The target is the flagellar basal body rod protein FlgB from Candidatus Melainabacteria.

Target sequence: MDILNKRSMEIASLAMDGLAIRHKAISSNIANSESPDYRRVTVDFEGQLRRIIDTDNRHEQNMLENMDKEDATPYKAGKNDLNYRDFKPEIAMSEGASGVNNVNIETEMADLAKTGIMYDALATLQQKAFQGMKEVIERGGRG

Starting minibinder sequence: DERELRRFLRDLAEDFEYALGELEQIGDPELKEIIKEFFKEILRYLREVVDDDDVRDEIEEILRRFFR

Computed backbone of the complex, before any changes:
Amino acid sequence: MDILNKRSMEIASLAMDGLAIRHKAISSNIANSESPDYRRVTVDFEGQLRRIIDTDNRHEQNMLENMDKEDATPYKAGKNDLNYRDFKPEIAMSEGASGVNNVNIETEMADLAKTGIMYDALATLQQKAFQGMKEVIERGGRG
Amino acid sequence: DERELRRFLRDLAEDFEYALGELEQIGDPELKEIIKEFFKEILRYLREVVDDDDVRDEIEEILRRFFR
């Protein structure tokens, strides 16, 4: 089955996956805020996803330049290529001193709310965009 | 029809501005760029598949407004 705009759906889907994993990590931090051996967990995904997107943009630009002129210097695409399949948010534990739990409950609760707000906003935007693209294709195809 | 499609584009641009506004308050500039790339790809796709020149021009204007 073909998706209408695969690249945009990959970008949105991976961003929401990263936010969901972060939401889960923050929930764990909150649940363990009183555990003396617990180390606060963070999730970093935006930088990796930006690099995947930038790499994809750069490959496209490189293809355009090579088509124009030369040298087919060793461009070697072909690897599936965008590395969207390899996306893995980075999960890190804090470097706390032993016996000290670094969880600040109020900060974690604020971060949980922010993460949820962004997940919901992105999901709404994706849903509306997908619905509109589907309608454009169905109506444009009938004319 | 063209009127519904233009309304869809306006509504979509408003939702995009809302998401950008929330990101400014949260302070996540990397996610902001990711969402901008997402929106750019949607507009580029729509520009290619839309039959109407006036609608396509409106898509171009939205692209210039948000991406240069």
């Amino acid at each position: 089955m073909d998706i209408l705009n695969k690249r945009s759906m990959e970008i949105a889907s991976l961003a929401m996956d990263g936010l969901a994993i972060r939401h889960k990590a923050i929930s764990s931090n909150i649940a363990n805020s009183e555990s003396p051996d617990y180390r606060r967990v963070t999730v970093d995904f935006e930088g990796q996803l930006r690099r995947i997107i930038d790499t994809d943009n750069r490959h496209e630009q490189n293809m355009l330049e090579n088509m124009d002129k030369e040298d087919a210097t060793p461009y070697k695409a072909g690897k599936n290529d965008l590395n969207y399949r390899d996306f893995k948010p980075e999960i890190a534990m804090s470097e706390g001193a032993s016996g000290v739990n670094n969880v600040n409950i109020e900060t974690e609760m604020a971060d949980l709310a922010k993460t949820g707000i962004m997940y919901d906003a992105l999901a709404t935007l994706q849903q509306k965009a997908f619905q509109g693209m589907k309608e454009v294709i169905e109506r444009g195809g009938r004319g | 029809d063209e009127r519904e499609l233009r309304r869809f584009l306006r509504d979509l641009a408003e939702d995009f501005e809302y998401a950008l506004g929330e990101l400014e308050q949260i302070g996540d500039p990397e996610l902001k760029e990711i969402i901008k790339e997402f929106f750019k790809e949607i507009l580029r796709y729509l520009r290619e598949v839309v039959d109407d020149d006036d609608v396509r021009d409106e898509i171009e204007e939205i692209l210039r407004r948000f991406f240069r």

All structures and binding outcomes described here are predictions from computed models of the two proteins together, not measurements.

## Mutant 1: E30→D

The mutation E30→D leaves the score about level, and the starting sequence remains the working design. In the binder's second helix, the shorter aspartate keeps the glutamate's contacts with target E46 and R50 and forms a salt bridge with R50, without evident benefit.

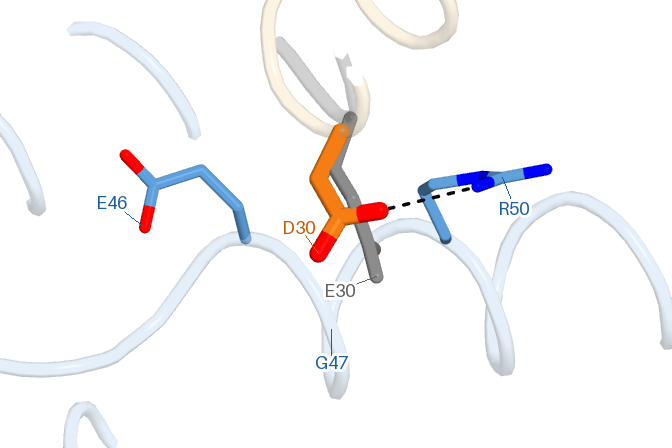
E30→D beside target E46, G47 and R50, with the old side chain in gray, the new one in orange and target residues in blue. Here and below, any dashes link polar atoms that lie close in one sampled model; the text follows the consensus of the predictions, so the two can differ.

## Mutant 2: E4→F and L31→H

With E4→F and L31→H, the mutant is far inferior by the score and is discarded. No reliable complex emerges. Binder E4, in the first helix, had formed a salt bridge with target R139, while L31, in the second, lay against target L19 and M118. Losing the charge pair or putting a polar ring among nonpolar neighbours could each be responsible.

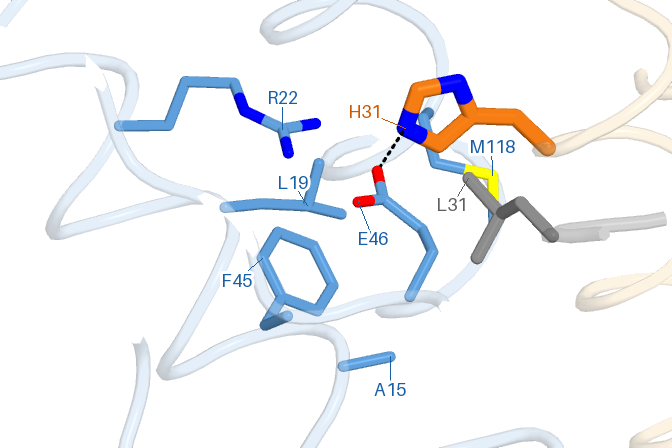
L31→H among target A15, L19, R22, F45, E46 and M118.

## Mutant 3: L12→Y and L23→E

Combining L12→Y and L23→E strengthens the modelled interaction, and this mutant becomes the working design. Both lie in the first helix. Where leucine met only target A129, tyrosine also reaches L125 and K128 and hydrogen-bonds to the L125 backbone. Binder E23 retains the leucine's contact with target M118. The tyrosine's wider coverage is a plausible source of the gain, though it is not tested alone.

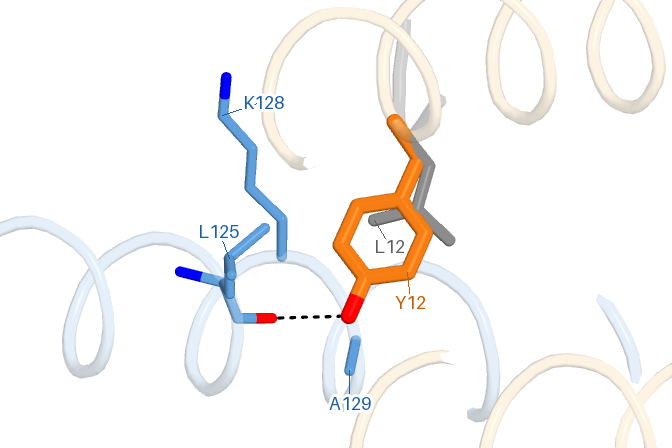
L12→Y beside target L125, K128 and A129.

## Mutant 4: Y12→L, E14→P and I26→M

The mutations Y12→L, E14→P and I26→M give a far inferior score and are dropped. The binder cannot be placed with confidence. Its Y12 loses the hydrogen-bonding hydroxyl, and I26, formerly against target K114 and M118, becomes more flexible. Binder E14 had no consistent partner, but proline lacks the amide hydrogen a helix needs and may distort the first helix.

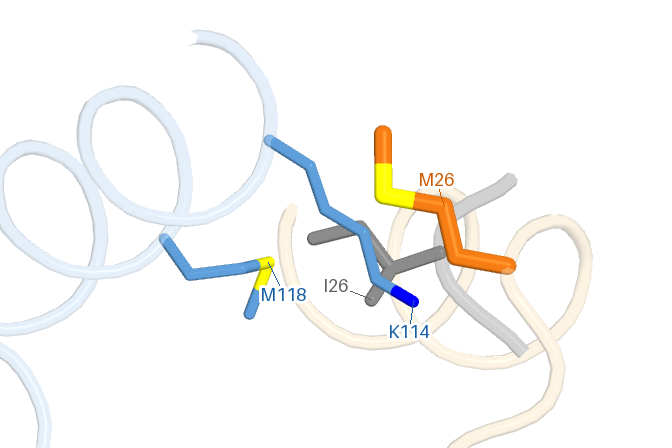
I26→M near target K114 and M118.

## Mutant 5: D1→L and Q25→E

Introducing D1→L and Q25→E weakens the modelled interaction, so the working design stands. Leucine at the binder's N-terminus gains a contact with target R139, whereas E25 in the first helix loses the glutamine's faint contact with target K114. The working design's salt bridge from binder E30 to target R50 also disappears, a distant change that the local contacts do not explain.

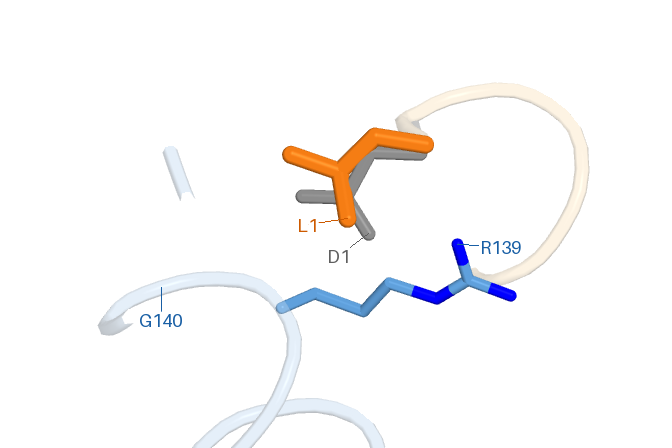
D1→L near target R139 and G140.

## Mutant 6: F8→T and E30→Y

The pair F8→T and E30→Y is far inferior by the score and is not retained. The model finds no dependable binding arrangement. Binder F8 had covered target K128 and G132, a surface that a small threonine is unlikely to fill. Tyrosine at position 30 also removes the charge that paired with target R50, so either mutation may contribute.

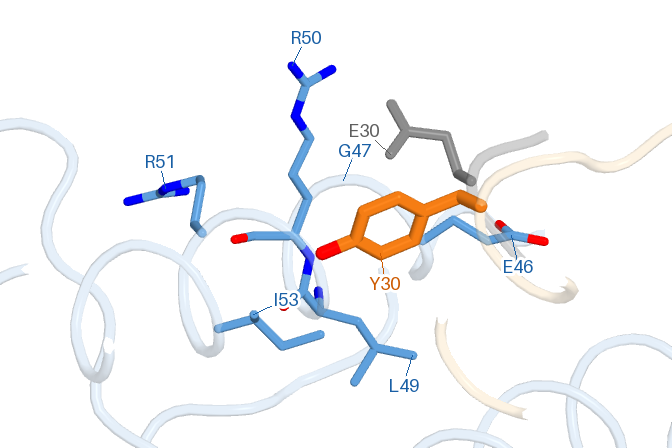
E30→Y among target E46, G47, L49, R50, R51 and I53.

## Mutant 7: V49→E

With V49→E alone, the modelled interaction gets stronger, and the mutation enters the working design. Valine, late in the second helix, rested against target V136, which glutamate only grazes. Elsewhere, binder F8 gains target Q131, while binder R44 loses both an unfavourable approach to target R7 and a salt bridge with E60. These mixed changes do not clearly account for the improvement.

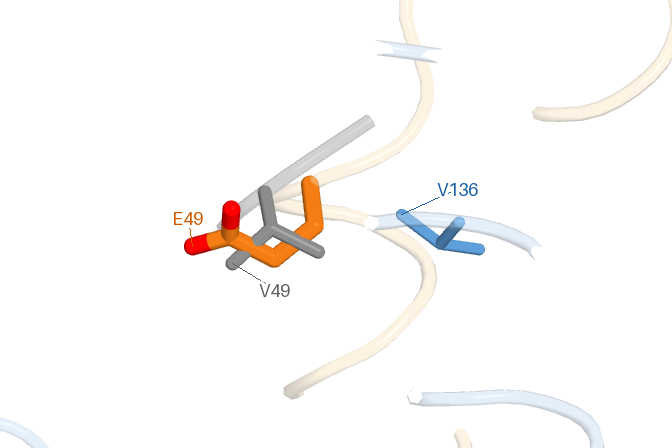
V49→E beside target V136.

## Mutant 8: E33→I and I42→V

Together, E33→I and I42→V make no appreciable difference to the score, and the working design is unchanged. Both sit in the second helix. Isoleucine at position 33 meets target R50 as glutamate did. The smaller V42 keeps target A129 and exchanges S8 for M133, a more hydrophobic partner, but the pair shows no net advantage.

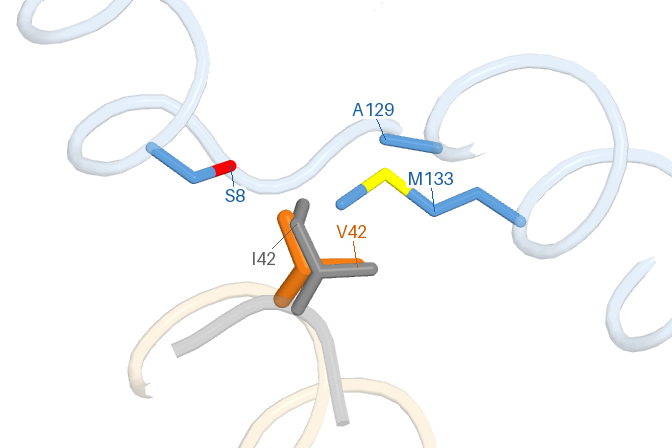
I42→V among target S8, A129 and M133.

## Mutant 9: E22→L and I42→V

The mutant carrying E22→L and I42→V is superior by the score and becomes the working design. In the first helix, binder E22 had placed a charged side chain against target I117. Leucine suits that nonpolar surface and extends to M118. Binder V42 again meets target A129 and M133. Since I42→V brought no gain with its previous partner, L22 is the likelier contributor, although neither is isolated.

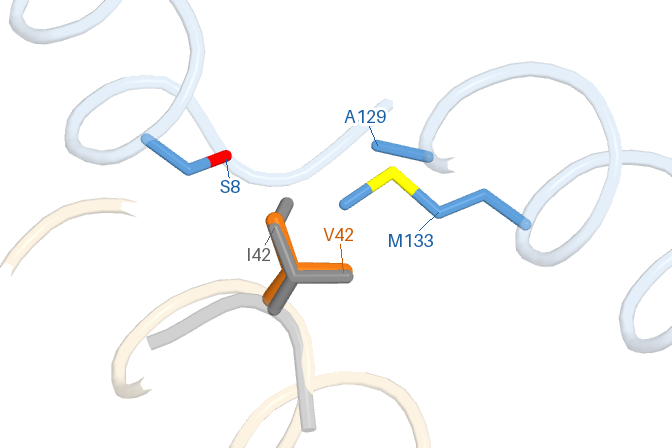
I42→V with target S8, A129 and M133.

## Mutant 10: Y12→F and F38→V

After Y12→F and F38→V, the modelled interaction is much weaker, and both are rejected. Binder F12 retains the tyrosine's neighbours but cannot hydrogen-bond to the target L125 backbone. In the second helix, F38 had spanned target S8, A12, L125 and Q126, whereas valine reaches only I11 and A12. Losing a ring that bridges two target helices may be the greater cost.

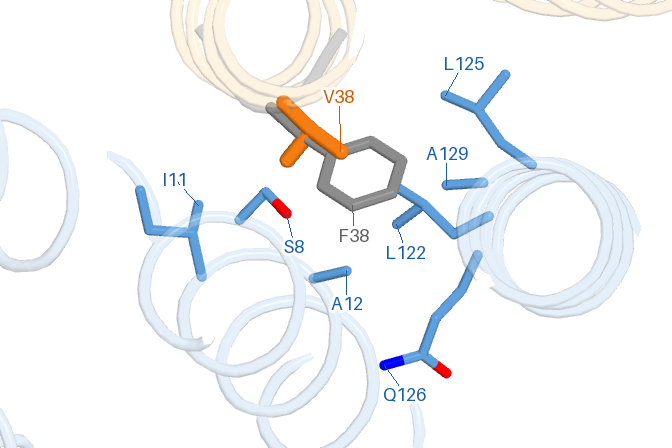
F38→V among target S8, I11, A12, L122, L125, Q126 and A129.

## Mutant 11: E23→A, I26→E and E30→D

The combination of E23→A, I26→E and E30→D is superior by the score and is carried forward as the working design. Binder A23 largely withdraws from target M118, removing a charge from beside that nonpolar residue. At the end of the first helix, E26 gives up the isoleucine's contact with M118 but forms a salt bridge with target K114. Binder D30 keeps the bridge to target R50 and adds G47. As E30→D alone changed little earlier, better charge placement at positions 23 and 26 may explain the gain.

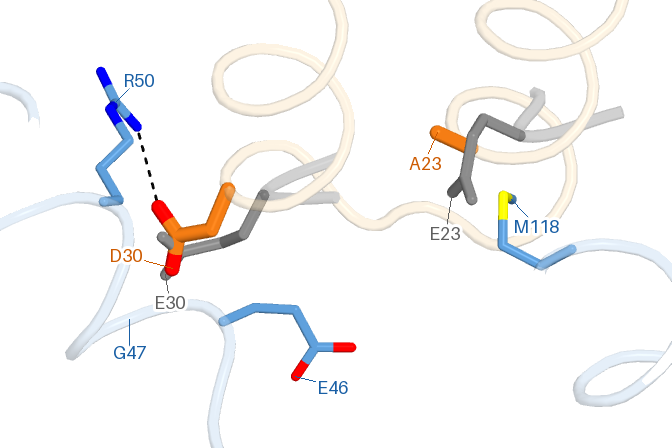
E30→D and E23→A with target E46, G47, R50 and M118.

## Mutant 12: E4→V

The score is essentially unchanged by E4→V, which is not adopted. Binder E4 forms a salt bridge with target R139 but also lies near the like-charged E135. Valine removes both effects and merely brushes E135, so the lost attraction and relieved repulsion may cancel.

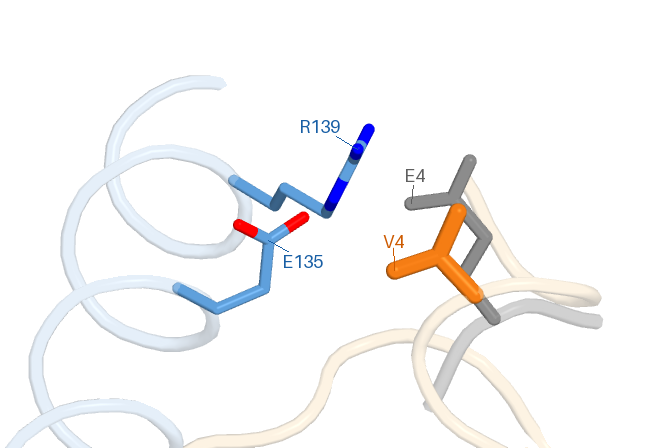
E4→V near target E135 and R139.

## Mutant 13: F8→Y and D30→W

With F8→Y and D30→W, the modelled interaction gets weaker, and the working design is kept. Binder Y8 preserves the phenylalanine's contacts and adds hydrogen bonds to the backbone of target K128 and G132. Binder W30 meets target E46 and L49 but abandons G47 and R50, and binder E26 loses its bridge to target K114. The lost salt bridges may outweigh any benefit from the hydroxyl.

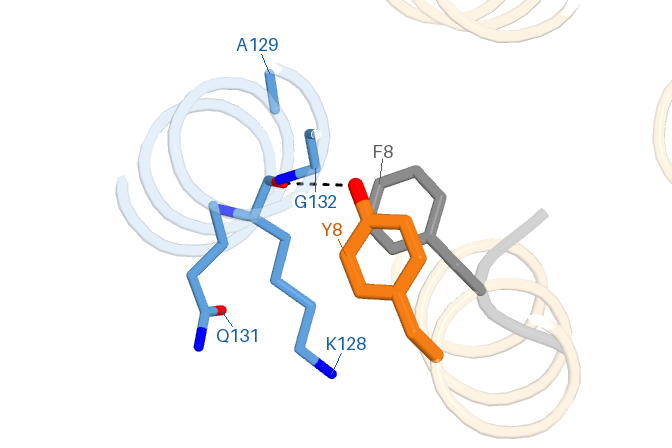
F8→Y beside target K128, A129, Q131 and G132.

## Mutant 14: Y12→N, L31→H and V42→L

The mutations Y12→N, L31→H and V42→L are together far inferior by the score and are set aside. Binder N12 makes only marginal contact with target L125, K128 and A129 and loses the backbone hydrogen bond. Binder H31 keeps target E46 and M118, adds L19 and hydrogen-bonds to E46, while binder L42 keeps the valine's partners. Poor coverage at position 12 is one plausible cause. Histidine at 31 is another, since both mutants containing it fare badly.

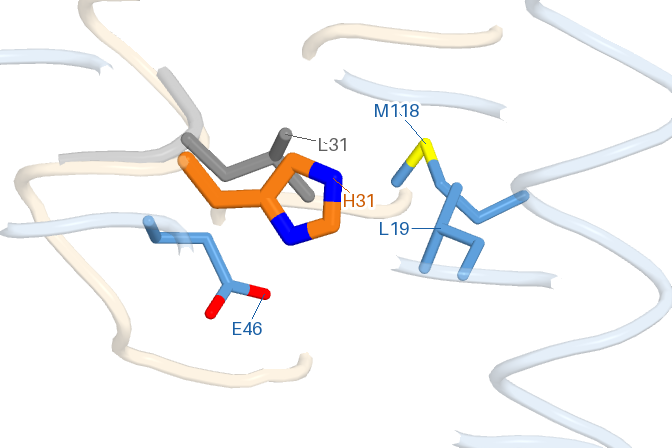
L31→H among target L19, E46 and M118.

## Mutant 15: E4→V, L20→A and D57→R

Applying E4→V, L20→A and D57→R yields a comparable score, and none is retained. Binder V4 again forfeits the bridge to target R139 and the proximity to E135. Positions 20 and 57, in the first and third helices, have no persistent target contact before or after, which fits the lack of effect.

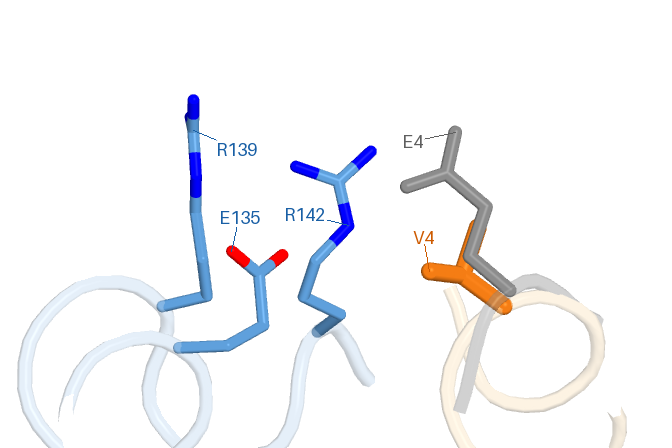
E4→V near target E135, R139 and R142.

## Mutant 16: Y12→L, L22→I and Y45→Q

With Y12→L, L22→I and Y45→Q, the modelled interaction is about as strong as before, and the working design stays. Binder L12 still covers target L125, K128 and A129 without the hydrogen bond, and I22 keeps target I117 and M118. In the second helix, Q45 retains the tyrosine's contacts with target N5 and M133, adds L4, and hydrogen-bonds to the backbone of I3 and N5. These bonds may offset the loss at position 12. The tolerance of leucine here also points towards proline as the likelier problem in mutant 4.

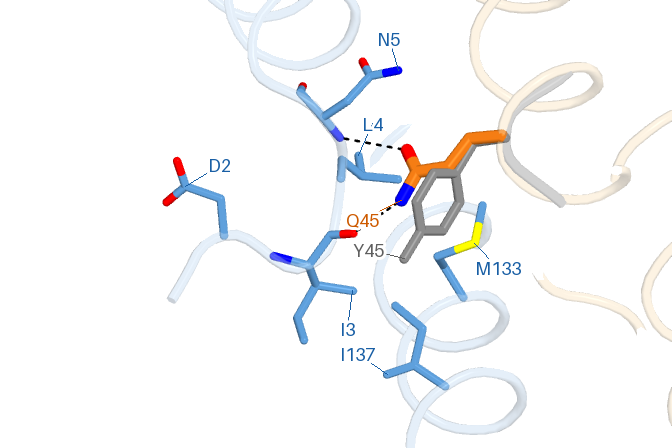
Y45→Q among target D2, I3, L4, N5, M133 and I137.

## The resulting design and the preferences of FlgB

The best design overall is mutant 11, which is far superior to the start by the score and has a confidently predicted interface. It carries L12→Y, E22→L, L23→A, I26→E, E30→D, I42→V and V49→E.

Final sequence: DERELRRFLRDYAEDFEYALGLAEQEGDPDLKEIIKEFFKEVLRYLREEVDDDDVRDEIEEILRRFFR

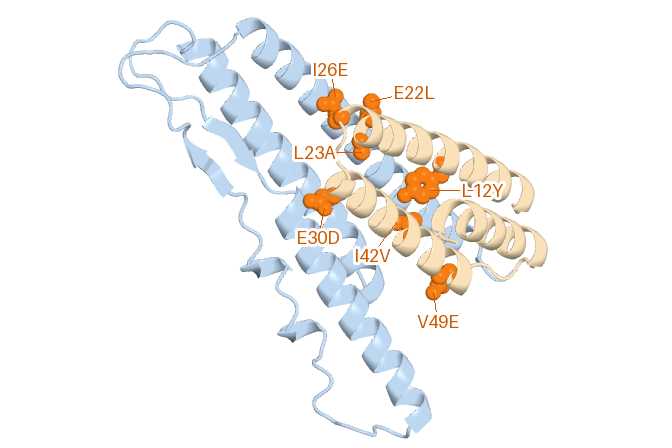
The whole final complex, with the target in pale blue, the binder in pale orange and side chains that differ from the start as orange spheres.

The predictions favor broad, mostly nonpolar coverage of the target helix running from K114 to V136. On the binder's first helix, this means an aromatic ring at position 8, a large side chain at 12 (tyrosine, or leucine in one combination), and leucine or isoleucine at 22. On the second, it means leucine at 31, valine or isoleucine at 42, and phenylalanine at 38 to span two target helices.

Around this core, the predictions favor acidic binder residues at 26 and 30, facing target K114 and R50, along with alanine at 23 and, for unclear reasons, glutamate at 49. Binder D15 also pairs with target K128, though it is never varied. Position 4 tolerates valine, and positions 20 and 57 appear permissive.

The weaker predictions argue against small side chains at binder positions 8, 12 and 38, histidine at 31, aromatic rings at 30, and proline within the first helix. Each warning comes from mutants with several changes, so the individual costs remain inferences.